# A minibinder for the NadR/Ttd14 AAA domain-containing protein

Target, the NadR/Ttd14 AAA domain-containing protein: MYKPNFFVVTGGPGAGKTTVMEELRLRGAVTVAESGRCIIREQLASGGDALPWRNTRKYSELMLQYAIRDFENHKEAEELCFFDRGIPDVLGYSRLIGLNEWDELRSAASCYRYNKRVFLFPPWREIYCTDEERKQDFELAVETCEEMKRTYGALGYTVTPVPLLSVRERTDYMLDFLRKEKECGR

Starting binder: MKRFSAKKILKAIKKLVRRYIKGEISKKTLIKRVKRYLNFFGFIPSDEFVELVVKDMLKRFKE

Structure prediction before any mutation:
């Protein structure tokens, strides 16, 4: 299933992705939030063990199920849809955390196709390099971004880093990028 | 080389909980450190969210 109006936004935490997603929403785009907090809240409320620190495999399986549901729930939409992470993010995280990939995950990543243009939010080096704990956080954020670039690239997506700019400027960059691609006969 | 793994995160969380139970770190420090680990699962949690997670960790670990 291919949705040319579906655009993935990916990257590590703390890179300003959430604020840009909110700005896109305020400008009238459809935005789809990541599911991690929702899954954790539901598991805590139900006494479930599908938590990243208890059963990482079951947590990842739920992340895939929610990502597929989010794709299917928007499949009739004709407007621009920006996804705060996509199905391939689950594959990338599985590789980062050393989980064995399973057949449904590989199949879903190949079969549910977003627009080939993926926007990557790189980590801000200056924010992370102020003390030893933040330096370790930066290294993890860099590894996350590198894995997402590798994972999406291997699936045939074109990964485009979003410049380190203000929220408004980053949002303008993304929308201008897509407008220019459309004008070039796509 | 991959430097981030579920095993490392789980081990680090277990170590933090043990240190808190032993009185080596404060509850405030435990909450702060757990918040940082949650960031790497792809979201920025509220303090309320982190407290719910810590409460569950302590309940399950002590029992």

All structures and binding outcomes here are computed predictions, and none is measured by experiment.

## Around the target's Trp53

Should p.Val53Ala be considered a gain-of-binding variant? Yes, it is predicted to gain binding, and it becomes the current lead. Binder position 53, in helix 3, rests against the target's Trp53 both before and after the swap. The binder's Asp56 gains a hydrogen bond to that tryptophan and its Arg36 gains one to target Gln136, while its Arg60 loses one to the backbone of target Gly48. The smaller alanine may give the bulky ring more room to settle.

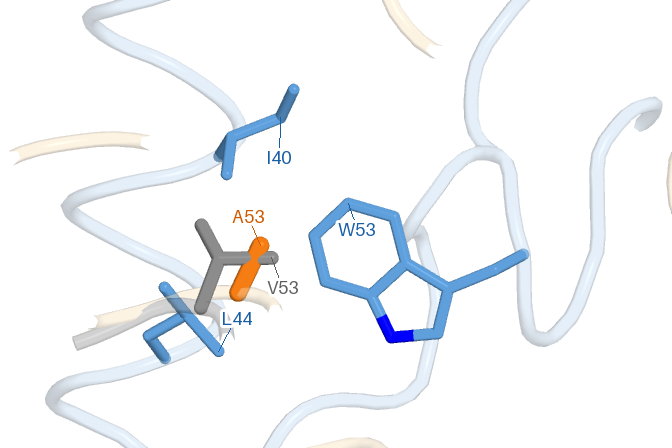
The p.Val53Ala swap, with the old side chain in gray, the new one in orange, and target Ile40, Leu44 and Trp53 in blue. These views use one predicted model apiece and draw its polar contacts as dashes; some don't hold up in repeat predictions, and the text doesn't count them.

Is binding to the target preserved in the p.Phe41Tyr/p.Phe43His/p.Met57Phe variant? No, predicted binding is greatly reduced, and the current lead stays. Before the swaps, binder Phe41 in helix 2 touches target Pro52 and Tyr59, binder Phe43 in the following loop touches target Gly36, Arg37 and Ile40, and binder Met57 in helix 3 meets target Trp53. Afterward, the binder cannot be placed reliably on the target. Added polarity or bulk could be responsible, but no single swap can be blamed.

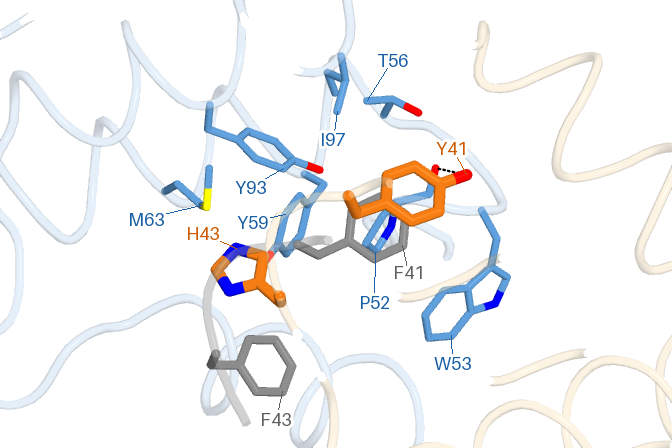
The p.Phe41Tyr/p.Phe43His swaps, with target residues including Pro52, Trp53, Tyr59 and Tyr93.

Is p.Met57Trp likely to make the binder stickier toward the target? No, it is predicted to be less sticky and is dropped. The new tryptophan touches target Trp53, as methionine does, but binder Phe43 loses contact with target Arg37, and binder Arg36 loses its hydrogen bond to target Gln136. A large, rigid ring may fit less easily here than a flexible chain.

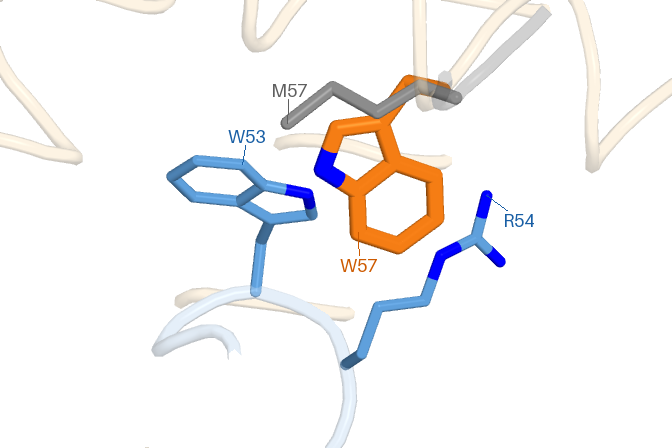
The p.Met57Trp swap beside target Trp53 and Arg54.

## Helix 2 and the binder's N-terminal end

Would p.Arg36Asp make the binder better? Probably not; it looks worse in the prediction, so arginine stays. From helix 2, binder Arg36 lies against target Glu133, hydrogen-bonds to target Gln136 and forms a salt bridge with target Asp137. Aspartate finds a salt bridge of its own with target Arg134, but it also presses a negative charge against Asp137. That repulsion plausibly makes it a poor match for this mostly acidic patch.

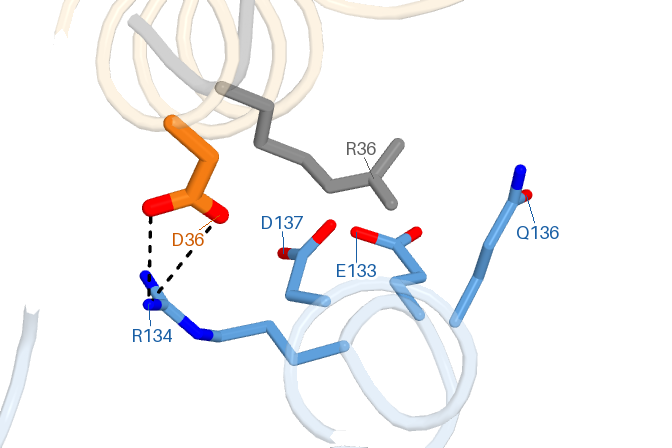
The p.Arg36Asp swap with target Glu133, Arg134, Gln136 and Asp137.

Should p.Phe41Tyr/p.Phe49Leu/p.Ala53Val be considered a gain-of-binding variant? No, it is predicted to lose binding and is set aside. Binder Tyr41 keeps the contact with target Pro52 but loses the one with Tyr59. In helix 3, binder Leu49 adds target Arg41 to its neighbors, and binder Val53 still meets target Trp53. Elsewhere, binder Ala6 loses its hold on target Thr56 and Ile97. This candidate undoes the earlier helpful alanine swap, so it says little about the other two individually.

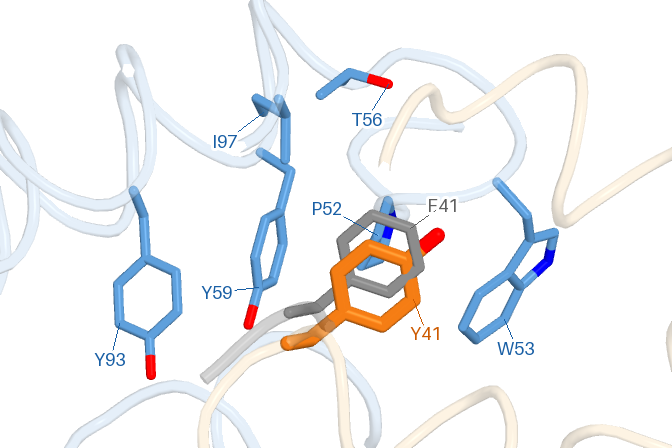
The p.Phe41Tyr swap, with target residues including Pro52, Thr56, Tyr59 and Ile97.

Is binding preserved in the p.Phe40Lys variant? Yes, predicted binding is essentially preserved, though the swap is not carried forward. Binder Phe40, in helix 2, leans on target Leu140, whereas lysine only grazes that residue and target Ile97. Nearby, binder Phe43 trades target Gly36 for Met63, Arg85 and Asp89. An aromatic ring seems dispensable at position 40.

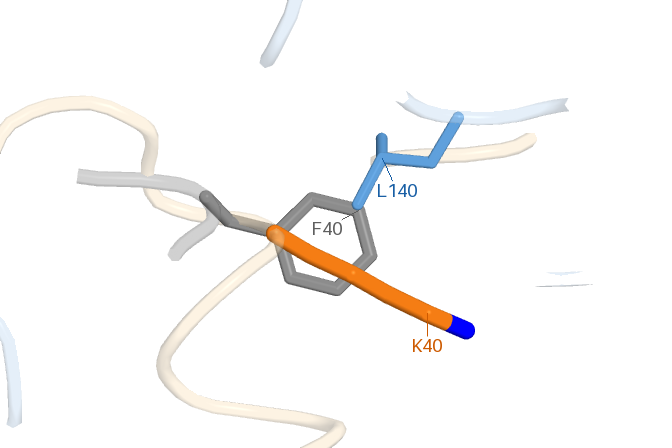
The p.Phe40Lys swap next to target Leu140.

Is p.Ala6Tyr likely to make the binder stickier? No, it is expected to be less sticky, and alanine stays. In binder helix 1, either residue touches target Thr56 and makes a backbone-to-backbone hydrogen bond with target Ile97. Binder Arg36 exchanges its hydrogen bond to target Gln136 for a salt bridge with target Glu133. The contacts do not clearly explain the loss, although tyrosine may be awkwardly large where two backbones meet.

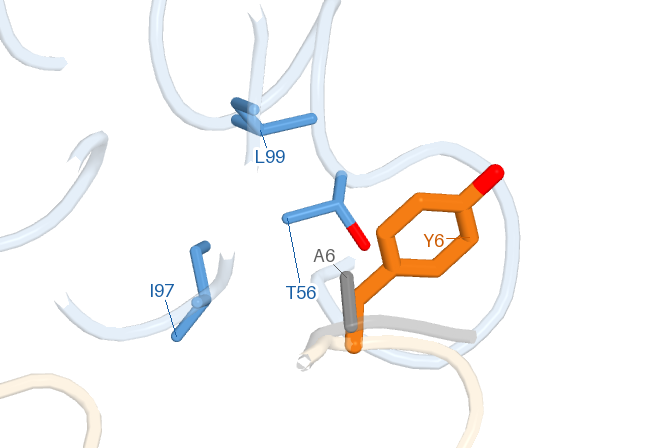
The p.Ala6Tyr swap with target Thr56, Ile97 and Leu99.

Would p.Phe41Glu make the binder better? Probably not; it looks far worse in the prediction and is discarded. The ring of binder Phe41 sits against target Pro52 and Tyr59, but with glutamate no dependable bound arrangement emerges. The likely reason is that a charged group gives up the ring's nonpolar packing and is costly to bury.

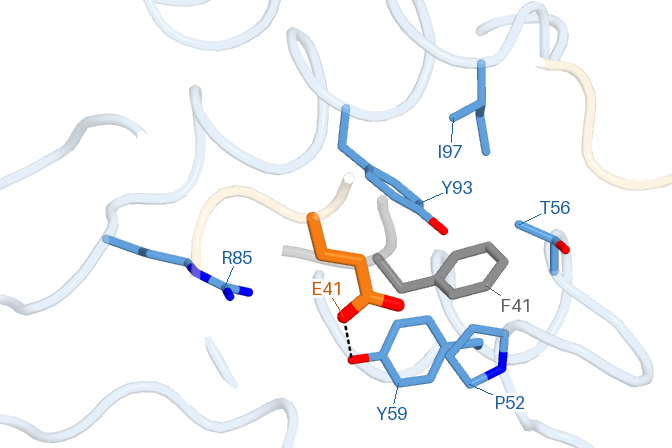
The p.Phe41Glu swap, with target residues including Pro52, Tyr59, Arg85 and Tyr93.

Should p.Arg3Gly/p.Leu10Phe/p.Arg36Lys be considered a gain-of-binding variant? No, it loses predicted binding, and the current lead stands. Arg3, in the binder's opening loop, only brushes target Arg95 and Leu96, and glycine makes no lasting contact. Binder position 10, in helix 1, touches target Trp53 either way. Binder Lys36 keeps the salt bridge with target Asp137, but it leaves target Glu133 and touches Gln136 without a hydrogen bond. The effects of the three swaps cannot be separated.

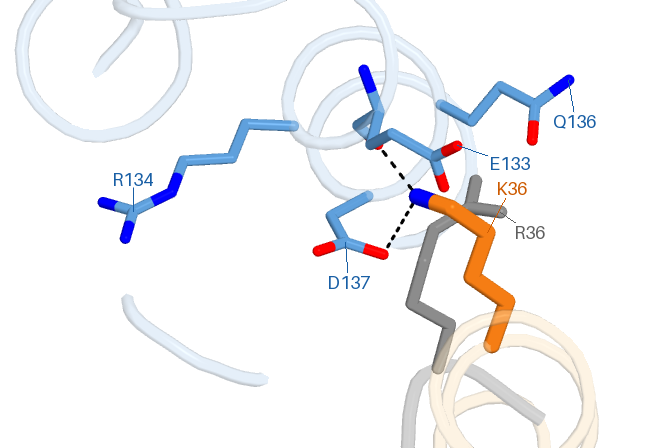
The p.Arg36Lys swap with target Glu133, Arg134, Gln136 and Asp137.

## The target's charged patches

Is binding preserved in the p.Phe49Leu variant? It is preserved and improved in the prediction, making this candidate the current lead. Binder Leu49 keeps phenylalanine's contacts with target Arg37 and Ile40 and adds target Arg41. Arginine has a nonpolar stem beneath its charged tip, and branched leucine may fit against these stems better than a flat ring does. The same swap appears in an earlier losing trio, which shows how a combination can hide a useful change.

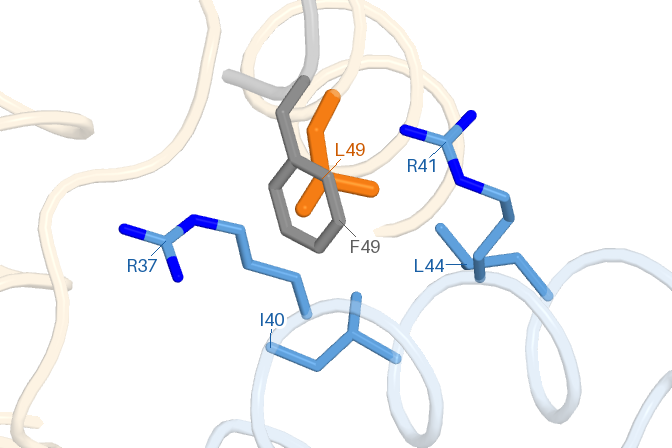
The p.Phe49Leu swap with target Arg37, Ile40, Arg41 and Leu44.

Is p.Glu48Asp likely to make the binder stickier? No, predicted binding is about unchanged, and glutamate stays. At this position in binder helix 3, both acids form a salt bridge with target Arg41. The pairing apparently tolerates a side chain one carbon shorter.

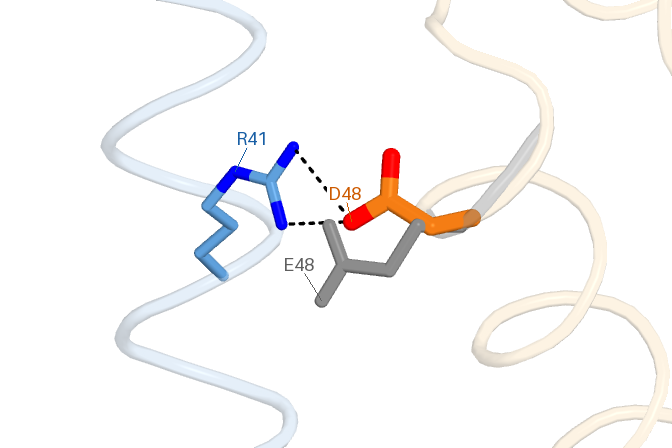
The p.Glu48Asp swap beside target Arg41.

Would p.Arg33Tyr make the binder better? Probably, yes; the prediction improves, and the swap joins the current lead. In binder helix 2, arginine's salt bridge with target Glu133 gives way to a hydrogen bond from tyrosine. Binder Lys2 and Tyr37 gain hydrogen bonds to the backbones of target Arg95 and Pro52, respectively, and binder Arg3 gains a salt bridge with target Glu139. The benefit may therefore come from a wider adjustment of the interface.

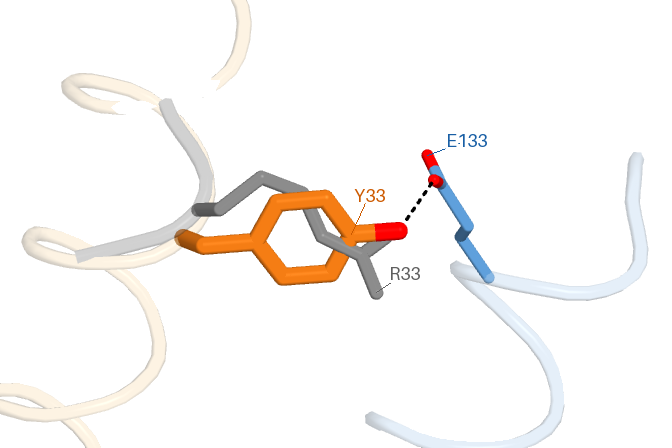
The p.Arg33Tyr swap beside target Glu133.

Should p.Arg3Pro be considered a gain-of-binding variant? No, it is predicted to lose binding and is not kept. Proline touches target Leu96 but gives up arginine's salt bridge with target Glu139, and neighboring binder Lys2 loses its hydrogen bond to target Arg95. Both the missing charge and a stiffer opening loop could contribute.

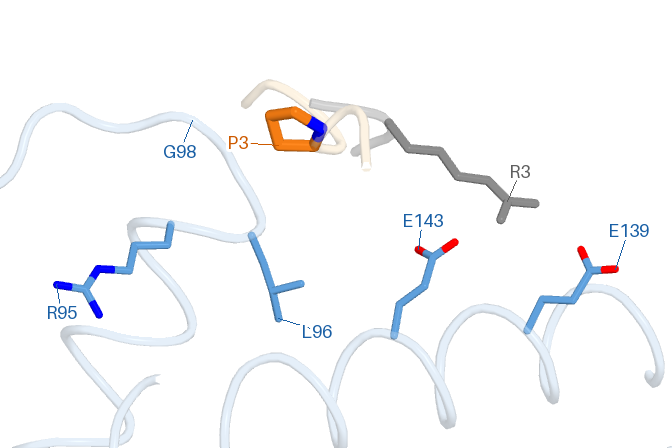
The p.Arg3Pro swap with target Arg95, Leu96, Gly98, Glu139 and Glu143.

## The end of helix 2, its loop and helix 1

Is binding preserved in the p.Phe40Met variant? Yes, computed binding is essentially preserved, and the current lead stays as it is. Binder Phe40 now touches target Ile97 and Leu140, and methionine retains only Leu140. Elsewhere, binder Phe4 and Ser46 gain hydrogen bonds to the target, while binder Lys2 and Arg3 lose polar contacts. As with lysine, position 40 appears tolerant.

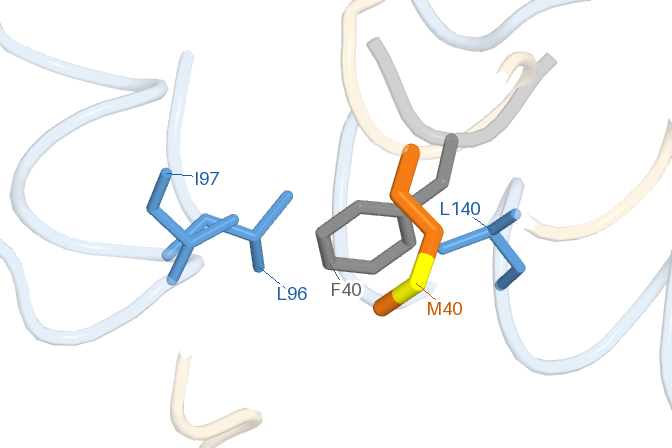
The p.Phe40Met swap with target Leu96, Ile97 and Leu140.

Is p.Phe41Arg likely to make the binder stickier? No, it is predicted to be far less sticky and is rejected. Binder Phe41 nestles against target Pro52, Thr56 and Tyr59. Arginine instead hydrogen-bonds to Thr56 and, through its backbone, to target Tyr93, and the whole binder shifts on the target. Since both charges fare badly here, this site seems to need nonpolar packing that new hydrogen bonds do not replace.

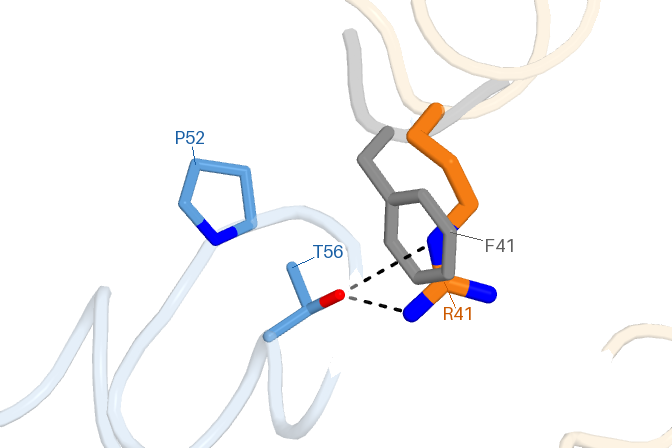
The p.Phe41Arg swap with target Pro52 and Thr56, showing the old binder laid onto the new pose.

Would p.Ile9Met/p.Ile13Leu/p.Phe40Met make the binder better? Probably, yes; it is predicted to improve, and all three swaps enter the current lead. In helix 1, binder Ile9 only skims target Ile97, while binder Met9 and both residues at position 13 make no consistent target contact. Binder Met40 keeps target Ile97 but lets go of Leu140. Binder Leu38 gains contact with target Pro52, and binder Tyr33 loses its hydrogen bond to target Glu133. Because p.Phe40Met alone is neutral, the helix 1 swaps probably matter, perhaps through packing within the binder, but neither is isolated.

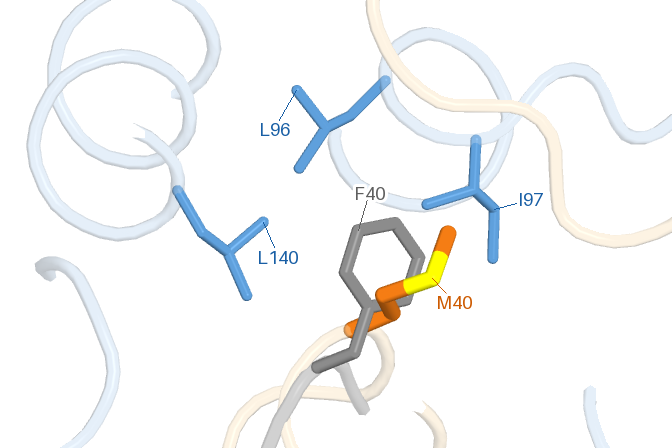
The p.Phe40Met swap of this three-swap candidate, with target Leu96, Ile97 and Leu140.

Should p.Phe43His be considered a gain-of-binding variant? No, it loses predicted binding, so phenylalanine stays in the binder's loop. Histidine keeps the contacts with target Gly36 and Arg37 and adds hydrogen bonds to target Glu34 and Tyr59, but it loses target Ile40. Binder Leu38 also parts from target Pro52. The new bonds may not repay the lost packing and the cost of taking a polar ring out of water.

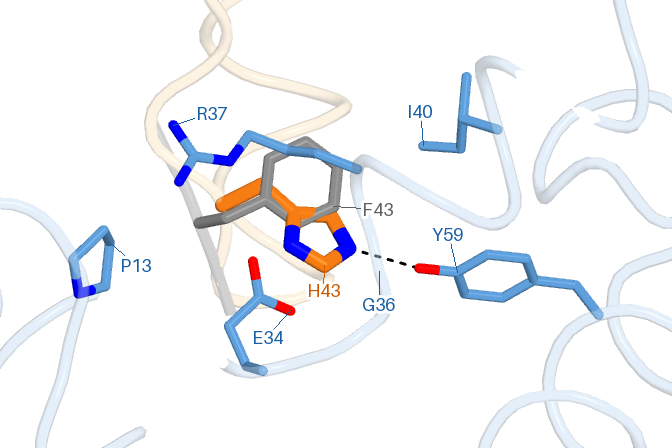
The p.Phe43His swap, with target residues including Glu34, Gly36, Arg37, Ile40 and Tyr59.

Is binding preserved in the p.Leu16Phe variant? Yes, it is essentially preserved in the prediction, and the current lead keeps leucine. Neither side chain at this position in binder helix 1 holds a contact with the target, which fits the neutral outcome.

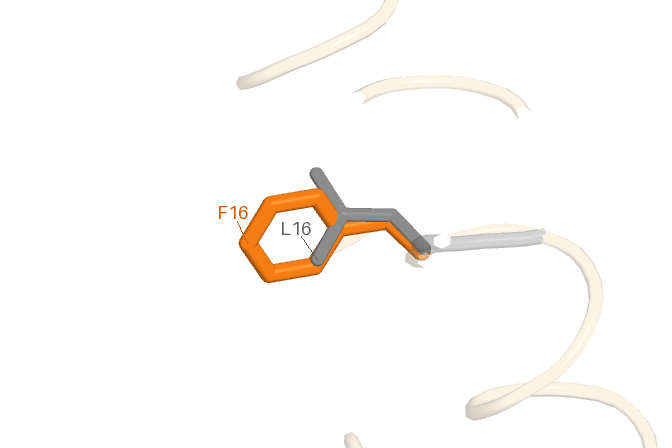
The p.Leu16Phe swap, with no target residue near enough to be drawn.

## The interface as a whole

The best design carries p.Ile9Met/p.Ile13Leu/p.Arg33Tyr/p.Phe40Met/p.Phe49Leu/p.Val53Ala. It is predicted to be far better than the starting binder, and its interface is modeled with confidence.

Final binder: MKRFSAKKMLKALKKLVRRYIKGEISKKTLIKYVKRYLNMFGFIPSDELVELAVKDMLKRFKE

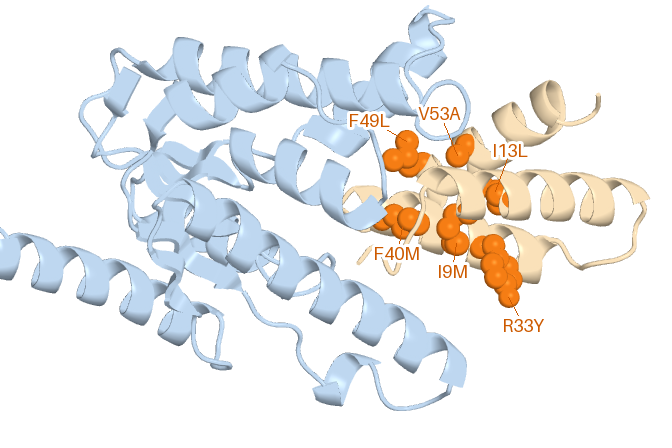
The final complex, with the target in pale blue, the binder in pale orange, and side chains that differ from the start as orange spheres.

Above all, the predictions favor phenylalanine at binder position 41, against target Pro52, Thr56, Tyr59 and Ile97. They also favor phenylalanine at binder position 43, against target Gly36, Arg37 and Ile40. The target's Trp53 is surrounded by binder residues including Leu10, Tyr37, Leu38, Ala53, Asp56 and Met57. Modest side chains suit binder helix 3: leucine over phenylalanine at 49, alanine over valine at 53, and methionine over tryptophan at 57.

Toward the target's acidic residues, the predictions favor keeping binder Arg3 and Arg36, with tyrosine at 33. Binder Met9 and Leu13 are supported only as a group with Met40, while positions 16, 40 and 48 tolerate the single swaps tried. The binder changes to avoid, by these predictions, are proline at 3, a bulky ring at 6, an acid at 36, histidine at 43 and, most of all, a charge of either sign at 41.